# Side-chain swaps in a minibinder for a YCII-related protein

The target is a YCII-related domain-containing protein from Sphingobacteriales bacterium UPWRP_1.

Target sequence: MLTTNPKINFTHEGTAMAVTPDYINAQIAKMKTYTLLLLKSGPNRGNYTNDELNNLQAGHLKHIFEMKLSGKLSIVGPLLSNGNLRGIGIFNASEEEVTQLMAEDPSVKAGLLTVETHPWLGLPGDALPE

Starting binder: MTAYERSKEIAAVVRQIQRLGDPAYNEDLAAILELVQGFLYFGGDEDDAPVEEAYRKLQALVEKVERAQ

Predicted structure:
């Protein structure tokens, strides 16, 4: 017997749901393996002029957006906190393919950033809210 | 205030301006965010010049937005 939930909230017309065990199970059943990219400080930080850094940043951004347009990269961005971890990305691609794609990133080639990957379980269709 | 703390403040104000939904500010917002994300990826604690420039650009943009109200 499915449980009934007497507390139903409208947050948007026709979309309000209660969080039940059945709802949770249905969500977990949809999870798929993606690749989490961690971009970390590389060994050559401080080795470049401002003009070189601008060119490397432009190339990095071009590479990032090419991967987003191809559908391989979804969520990406830098951390606002100070530390060795500089940014993250979520890929619909294997760790091997992500490593190969990131090897073409000018900032990785230049040693400004290094790449670490992890398999990551996520819900397809998740997006950053407005 | 550290450059990282200032970057967080800049990002918060940028988000307020973005909620206005006015494309007239897009070029200014892009310039500010490009400076901030470049600092976050490639900068260091000793070199906050990109964040200082982003902050100055943001101050000018806030004045522009306030005049348009």
């Amino acid at each position: 017997m499915l449980t009934t939930n007497p507390k139903i909230n409208f947050t948007h017309e026709g979309t309000a749901m209660a969080v039940t065990p059945d709802y949770i199970n249905a969500q977990i059943a949809k999870m798929k393996t993606y690749t989490l990219l961690l971009l970390k400080s590389g060994p050559n930080r401080g080795n470049y002029t401002n003009d070189e850094l601008n060119n490397l940043q432009a190339g990095h951004l071009k590479h990032i957006f090419e991967m987003k347009l191809s559908g391989k990269l979804s969520i990406v961005g830098p951390l606002l906190s100070n530390g060795n971890l500089r940014g993250i990305g979520i890929f619909n691609a294997s760790e091997e393919e992500v490593t190969q794609l990131m090897a073409e990133d000018p900032s990785v080639k230049a040693g400004l950033l290094t790449v670490e990957t992890h398999p990551w379980l996520g819900l397809p269709g998740d997006a950053l809210p407005e | 205030m550290t450059a990282y703390e200032r970057s967080k403040e800049i990002a918060a104000v940028v988000r307020q301006i973005q909620r206005l939904g006015d494309p007239a500010y897009n070029e200014d917002l892009a310039a500010i965010l490009e400076l901030v994300q470049g600092f976050l990826y490639f900068g260091g604690d000793e070199d906050d010049a990109p964040v200082e420039e982003a902050y100055r650009k943001l101050q000018a943009l806030v004045e522009k937005v306030e005049r348009a109200q």

Every structure and outcome here comes from computation, with no measured affinities behind it.

## Q37M

True or false: compared with the starting design, Q37M changes predicted binding very little.

Result: False; predicted binding improves. In the binder's second helix, Gln37 only grazes the target's Gln57, Leu61 and Pro78. Met37 packs against Pro78, whose nonpolar ring probably suits it better, and neighboring contacts rearrange. Met37 is carried forward.

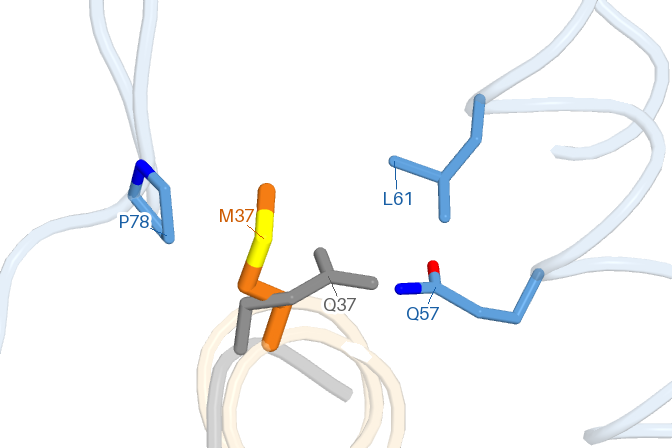
Q37M, with the old side chain gray, the new one orange, and target Gln57, Leu61 and Pro78 blue. Dashes in these pictures mark polar contacts in a single prediction; only those that persist from model to model count as bonds in the text.

## Y41W

Does Y41W improve complementarity at the interface?

Result: No, predicted binding is about the same. The binder's Tyr41 rests on target His60 and Pro78. Tryptophan also reaches Gln57, Leu61, Ile64, Gly77 and Arg86, but loses a backbone hydrogen bond to Arg45, perhaps offsetting the gain. Tyr41 stays.

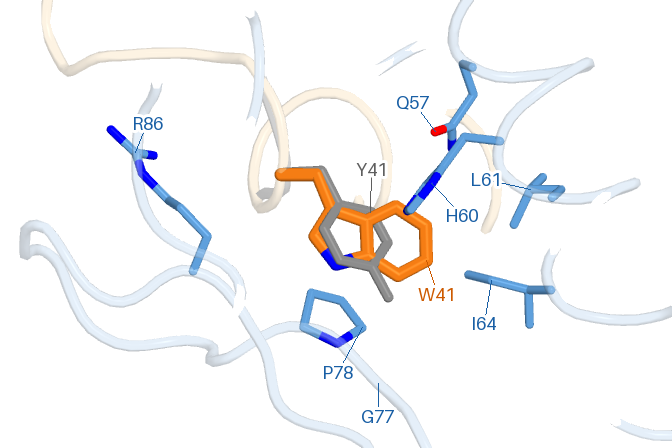
Y41W amid target His60, Leu61, Ile64 and Pro78.

## R15Q/L40A/Y41H/F42M

Rank R15Q/L40A/Y41H/F42M against the best design so far: which binds more strongly?

Result: The best design so far is predicted to be far stronger. The variant cannot be placed reliably on the target. Binder Arg15 is peripheral, but Leu40, Tyr41 and Phe42 cover much of the target's strand and helix surface. Shrinking all three plausibly removes too much packing.

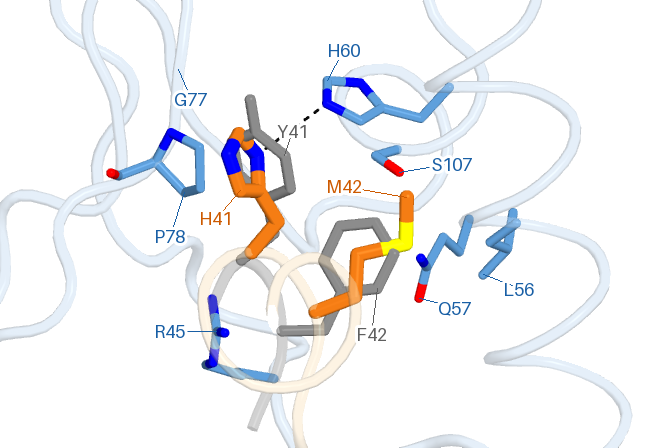
F42M and Y41H near target Gln57, His60 and Pro78.

## S7A/M37Q/K64R/E66R

Is S7A/M37Q/K64R/E66R likely to strengthen binding?

Result: No, it is predicted to weaken it greatly. Restoring the binder's Gln37 gives up packing on target Pro78, and binder Phe42 leaves target Leu56. The other swaps make little or no contact. Undoing Q37M probably contributes, but may not explain so large a drop.

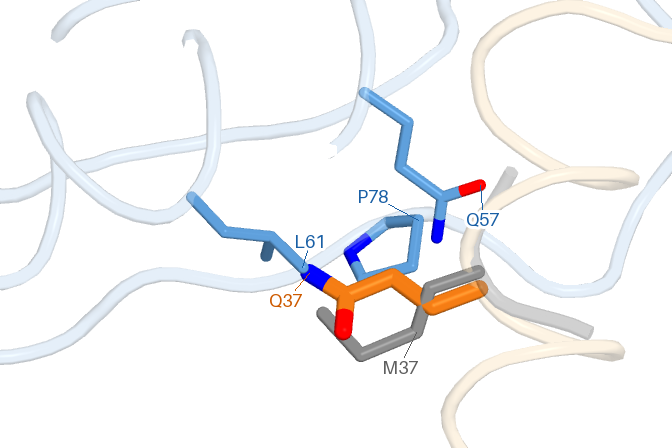
M37Q beside target Gln57, Leu61 and Pro78.

## S7F/E34M/Y41F/G43Q

What happens to binding in the S7F/E34M/Y41F/G43Q variant?

Result: Predicted binding falls sharply. The swaps enlarge binder positions 7 and 43, remove Glu34's charge and strip Tyr41's hydroxyl. No dependable bound structure emerges, so the cause is unclear.

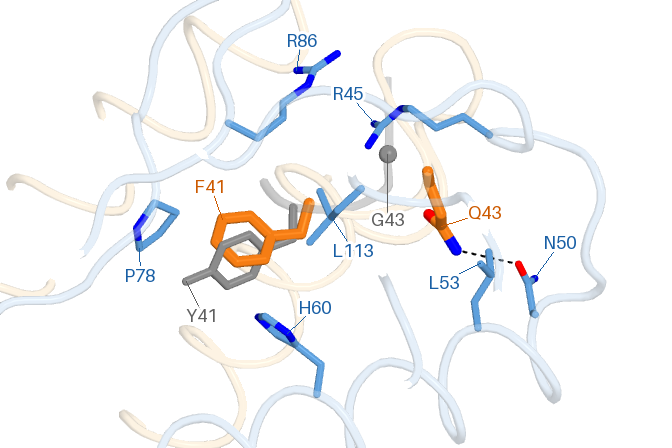
Y41F and G43Q near target Arg45, His60, Pro78 and Arg86.

## Y4W/K8M/F39I/G43Q

True or false: Y4W/K8M/F39I/G43Q leaves binding close to that of the best design so far.

Result: False; predicted binding deteriorates badly. The binder's Trp4 packs along the target's Leu80–Asn82 loop but lacks Tyr4's hydrogen bonds to Asn82 and Arg86. Binder Gln43 loses the backbone bond to target Arg45, while Met8 and Ile39 change little. The missing polar links may matter, though no swap is isolated.

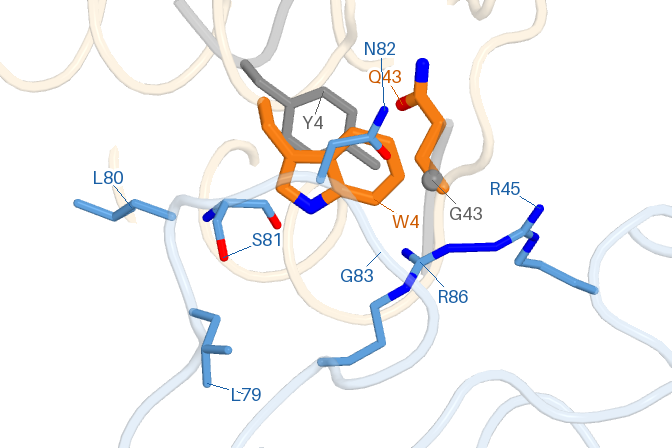
Y4W and G43Q around target Arg45, Asn82 and Arg86.

## E34F

Does E34F make a better match for the target's surface?

Result: Yes, predicted binding improves. In the binder's second helix, Glu34 packs only on target Leu61. Phe34 lies across Asn54, Gln57, Ala58 and Leu61, keeping the backbone hydrogen bond to Gln57. A broad, uncharged ring seems to suit this helix face. Phe34 is carried forward.

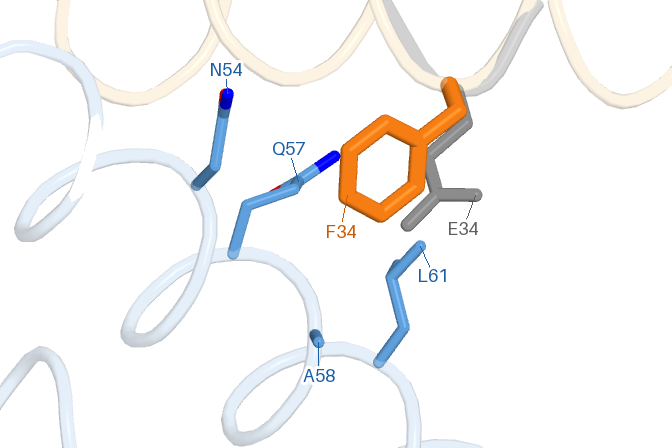
E34F against target Asn54, Gln57, Ala58 and Leu61.

## F34V

Which binds more strongly, F34V or the best design so far?

Result: The best design so far, by prediction. The binder's Val34 keeps target Leu61 and the backbone bond to Gln57, but no longer packs on Asn54, Gln57 or Ala58. Being hydrophobic is apparently insufficient without reach.

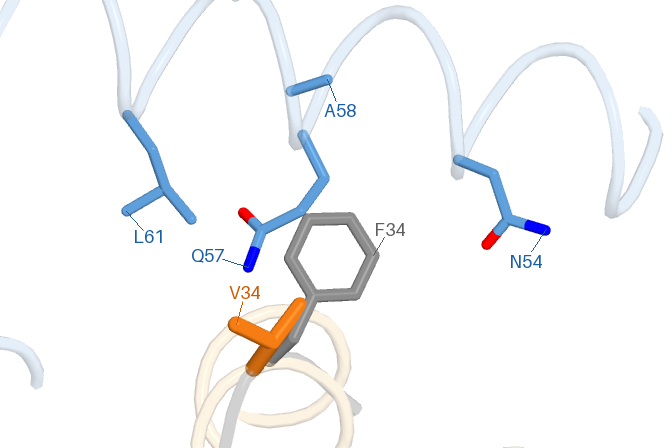
F34V beside target Asn54, Gln57, Ala58 and Leu61.

## F34K

Is F34K likely to tighten binding?

Result: No, it is expected to weaken it. The binder's Lys34 retains only the backbone bond to target Gln57. Lysine has length, but its flexible, charged chain seems a poor substitute for a flat ring. Phe34 stays.

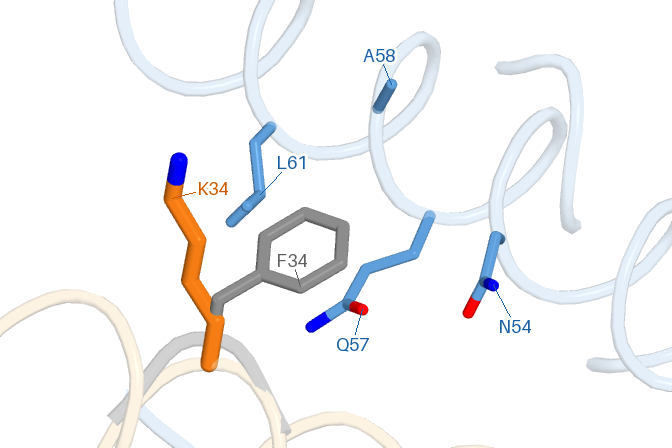
F34K facing target Asn54, Gln57, Ala58 and Leu61.

## S7A/K8R/Y41W/G43S

What happens to binding with S7A/K8R/Y41W/G43S?

Result: Predicted binding goes up. In the binder's first helix, Arg8 keeps lysine's packing on target Leu80 and adds a hydrogen bond to its backbone, while Ala7 still only brushes it. Binder Trp41 again trades its bond to target Arg45 for wider packing, now including Leu113. Binder Ser43 preserves the backbone bonds to target Arg45 and Arg86.

Y41W alone was neutral earlier, so the gain may come from its companions or the changed background. All four swaps are carried forward.

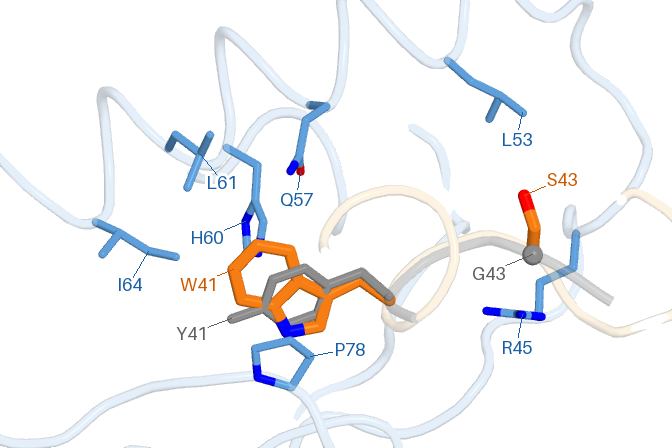
Y41W and G43S among target Arg45, His60, Ile64 and Pro78.

## Y4R/L40I/F42W/P50A

True or false: Y4R/L40I/F42W/P50A makes little difference to predicted binding.

Result: False; it deteriorates severely, and no trustworthy pose is found. The binder's Phe42 nestles among target Leu53, Leu56, Gln57, His60, Ser107, Leu112 and Leu113, where tryptophan may be too large. But binder Tyr4 and Leu40 also carry contacts, so blame cannot be assigned.

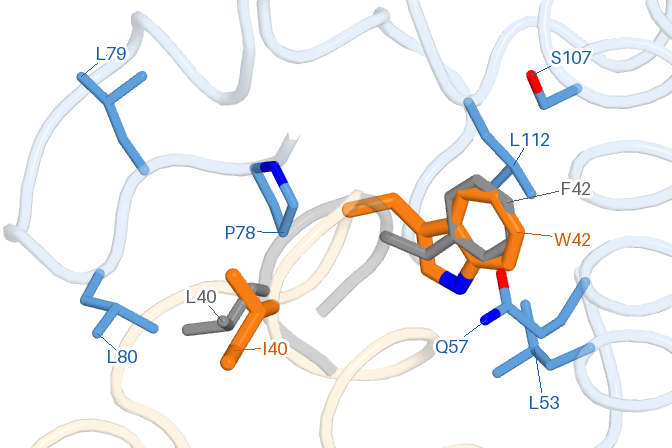
F42W and L40I near target Leu53, Pro78, Leu80 and Leu112.

## L40Y

Does L40Y improve the fit to the target?

Result: No, predicted binding worsens. Like leucine, the binder's Tyr40 packs on target Pro78, Leu79 and Leu80, and it adds a backbone hydrogen bond to Arg86. These contacts don't explain the loss; a compact aliphatic shape may simply fit better.

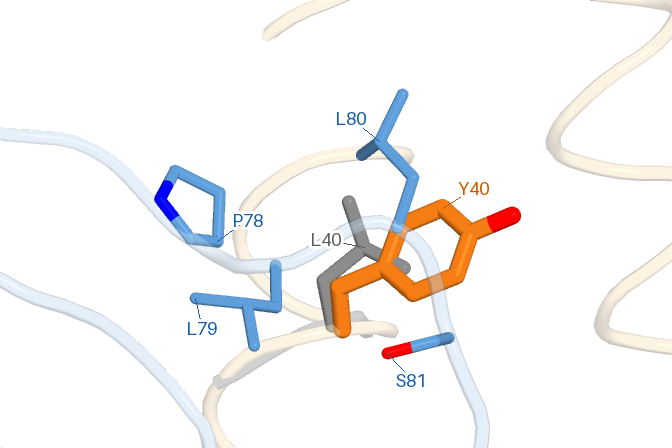
L40Y against target Pro78, Leu79 and Leu80.

## A7L

Rank A7L against the best design so far: which is the stronger binder?

Result: The best design so far is predicted to bind more strongly. Binder Leu7 loses alanine's light touch on target Leu80. Binder Arg8 stops packing there too, although Tyr4 starts to. The extra bulk may shift the first helix.

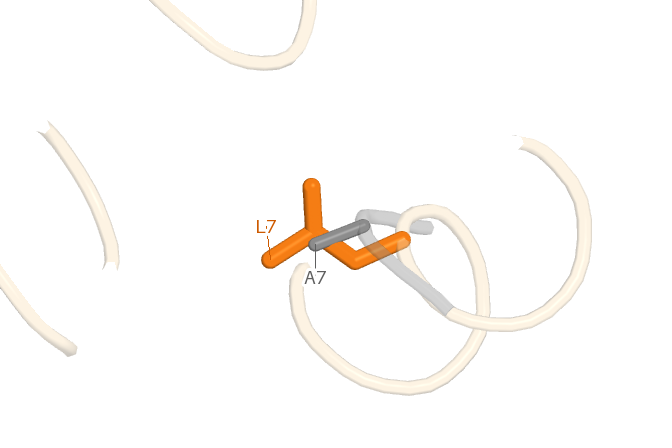
A7L, with no target residue close enough to draw.

## G44D

Is G44D likely to strengthen binding?

Result: No, it is predicted to be about neutral. In the binder's loop, Gly44 barely meets target Arg45 and Arg86, whereas Asp44 forms salt bridges with both. The cost of shedding water or losing glycine's flexibility may cancel the attraction. Gly44 stays.

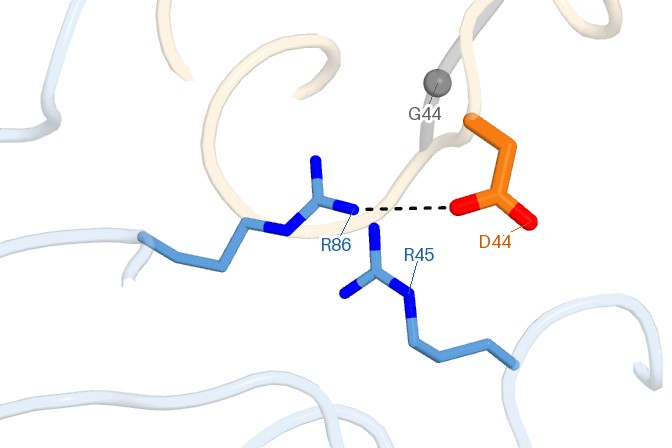
G44D with target Arg45 and Arg86.

## D45E

What happens to binding in the D45E variant?

Result: It is expected to stay put. The binder's loop residue Asp45 only skims target Asn82, and Glu45 makes no lasting contact, so little seems at stake. Asp45 stays.

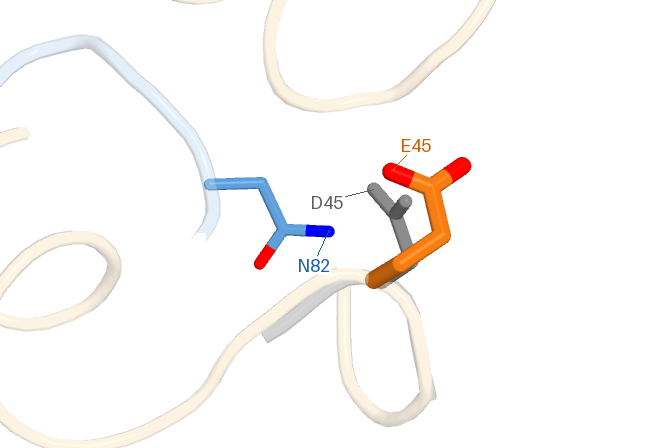
D45E near target Asn82.

## Y4E/R8V/L40V/W41L

True or false: Y4E/R8V/L40V/W41L hardly alters predicted binding.

Result: False; it drops steeply. Binder Glu4 loses the hydrogen bonds to target Asn82 and Arg86, and binder Val8 loses the one to Leu80. On the second helix, Val40 gives up target Leu79, and Leu41 gives up Gln57, His60, Leu61, Ile64 and Gly77. New backbone bonds to the target's arginines apparently cannot compensate for these smaller side chains.

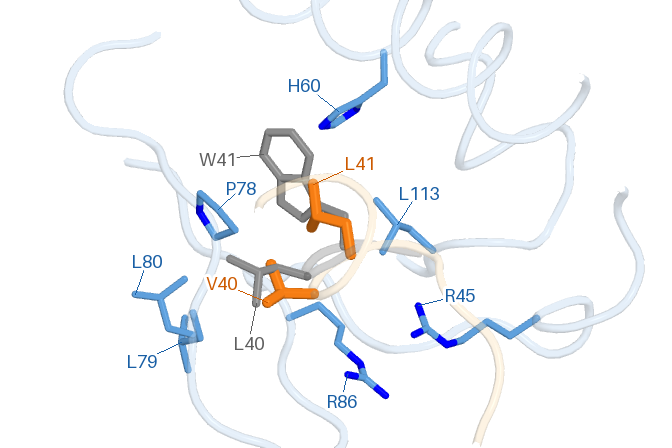
W41L and L40V near target His60, Pro78, Leu79 and Leu80.

## L40Q

Does L40Q complement the target better?

Result: No, predicted binding worsens. The binder's Gln40 has the same partners as Tyr40 did: target Pro78, Leu79 and Leu80, plus the backbone bond to Arg86. Both replacements bring a polar group to a greasy patch, which may be why leucine fares better.

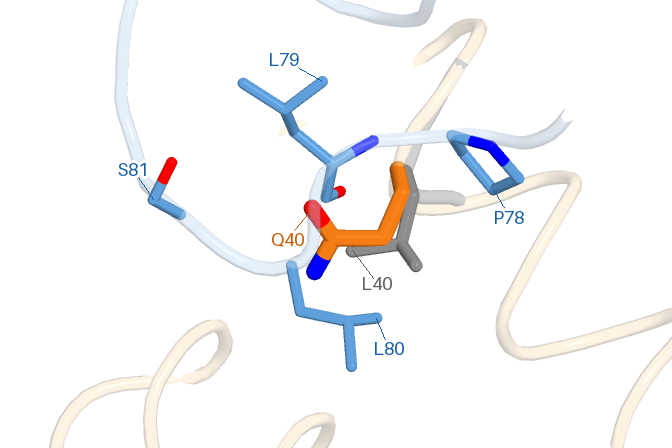
L40Q against target Pro78, Leu79 and Leu80.

## The best design overall

The best design carries S7A/K8R/E34F/Q37M/Y41W/G43S. It is predicted to bind far better than the start, with a confidently modelled interface.

Final binder: MTAYERAREIAAVVRQIQRLGDPAYNEDLAAILFLVMGFLWFSGDEDDAPVEEAYRKLQALVEKVERAQ

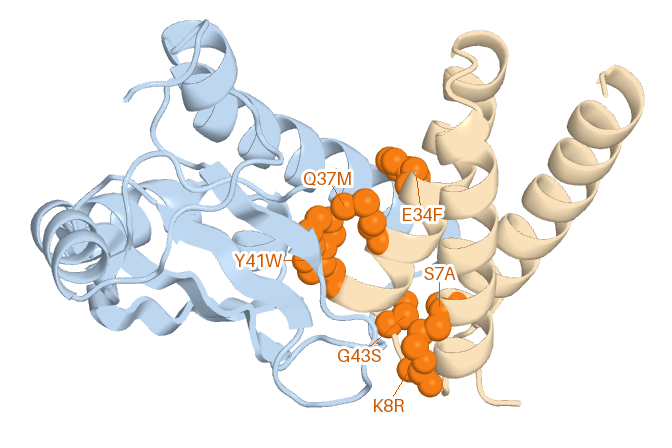
The final complex, target pale blue and binder pale orange, with changed side chains as orange spheres.

## What this target wants

The predictions favor a hydrophobic second helix on the binder: a broad ring at 34 for the target's Asn54–Leu61 helix face, methionine at 37 for Pro78, and leucine at 40 for Pro78–Leu80. Single swaps support each choice. Binder position 41 accepts tyrosine or tryptophan against target His60 and Pro78. Phe42 contacts a largely nonpolar cluster including target Leu56, Leu112 and Leu113, though it was never changed alone.

Hydrogen bonds complete the modelled interface: binder Tyr4 to target Asn82 and Arg86, binder Arg8 to target Leu80, and the backbone of a small binder residue at 43 to target Arg45 and Arg86.

On the binder, the predictions argue against bulk at 7, small or charged side chains at 34, polar groups at 37 or 40, and shrinking several contact residues together. Adding an acid at 44 or lengthening the one at 45 brings no predicted gain.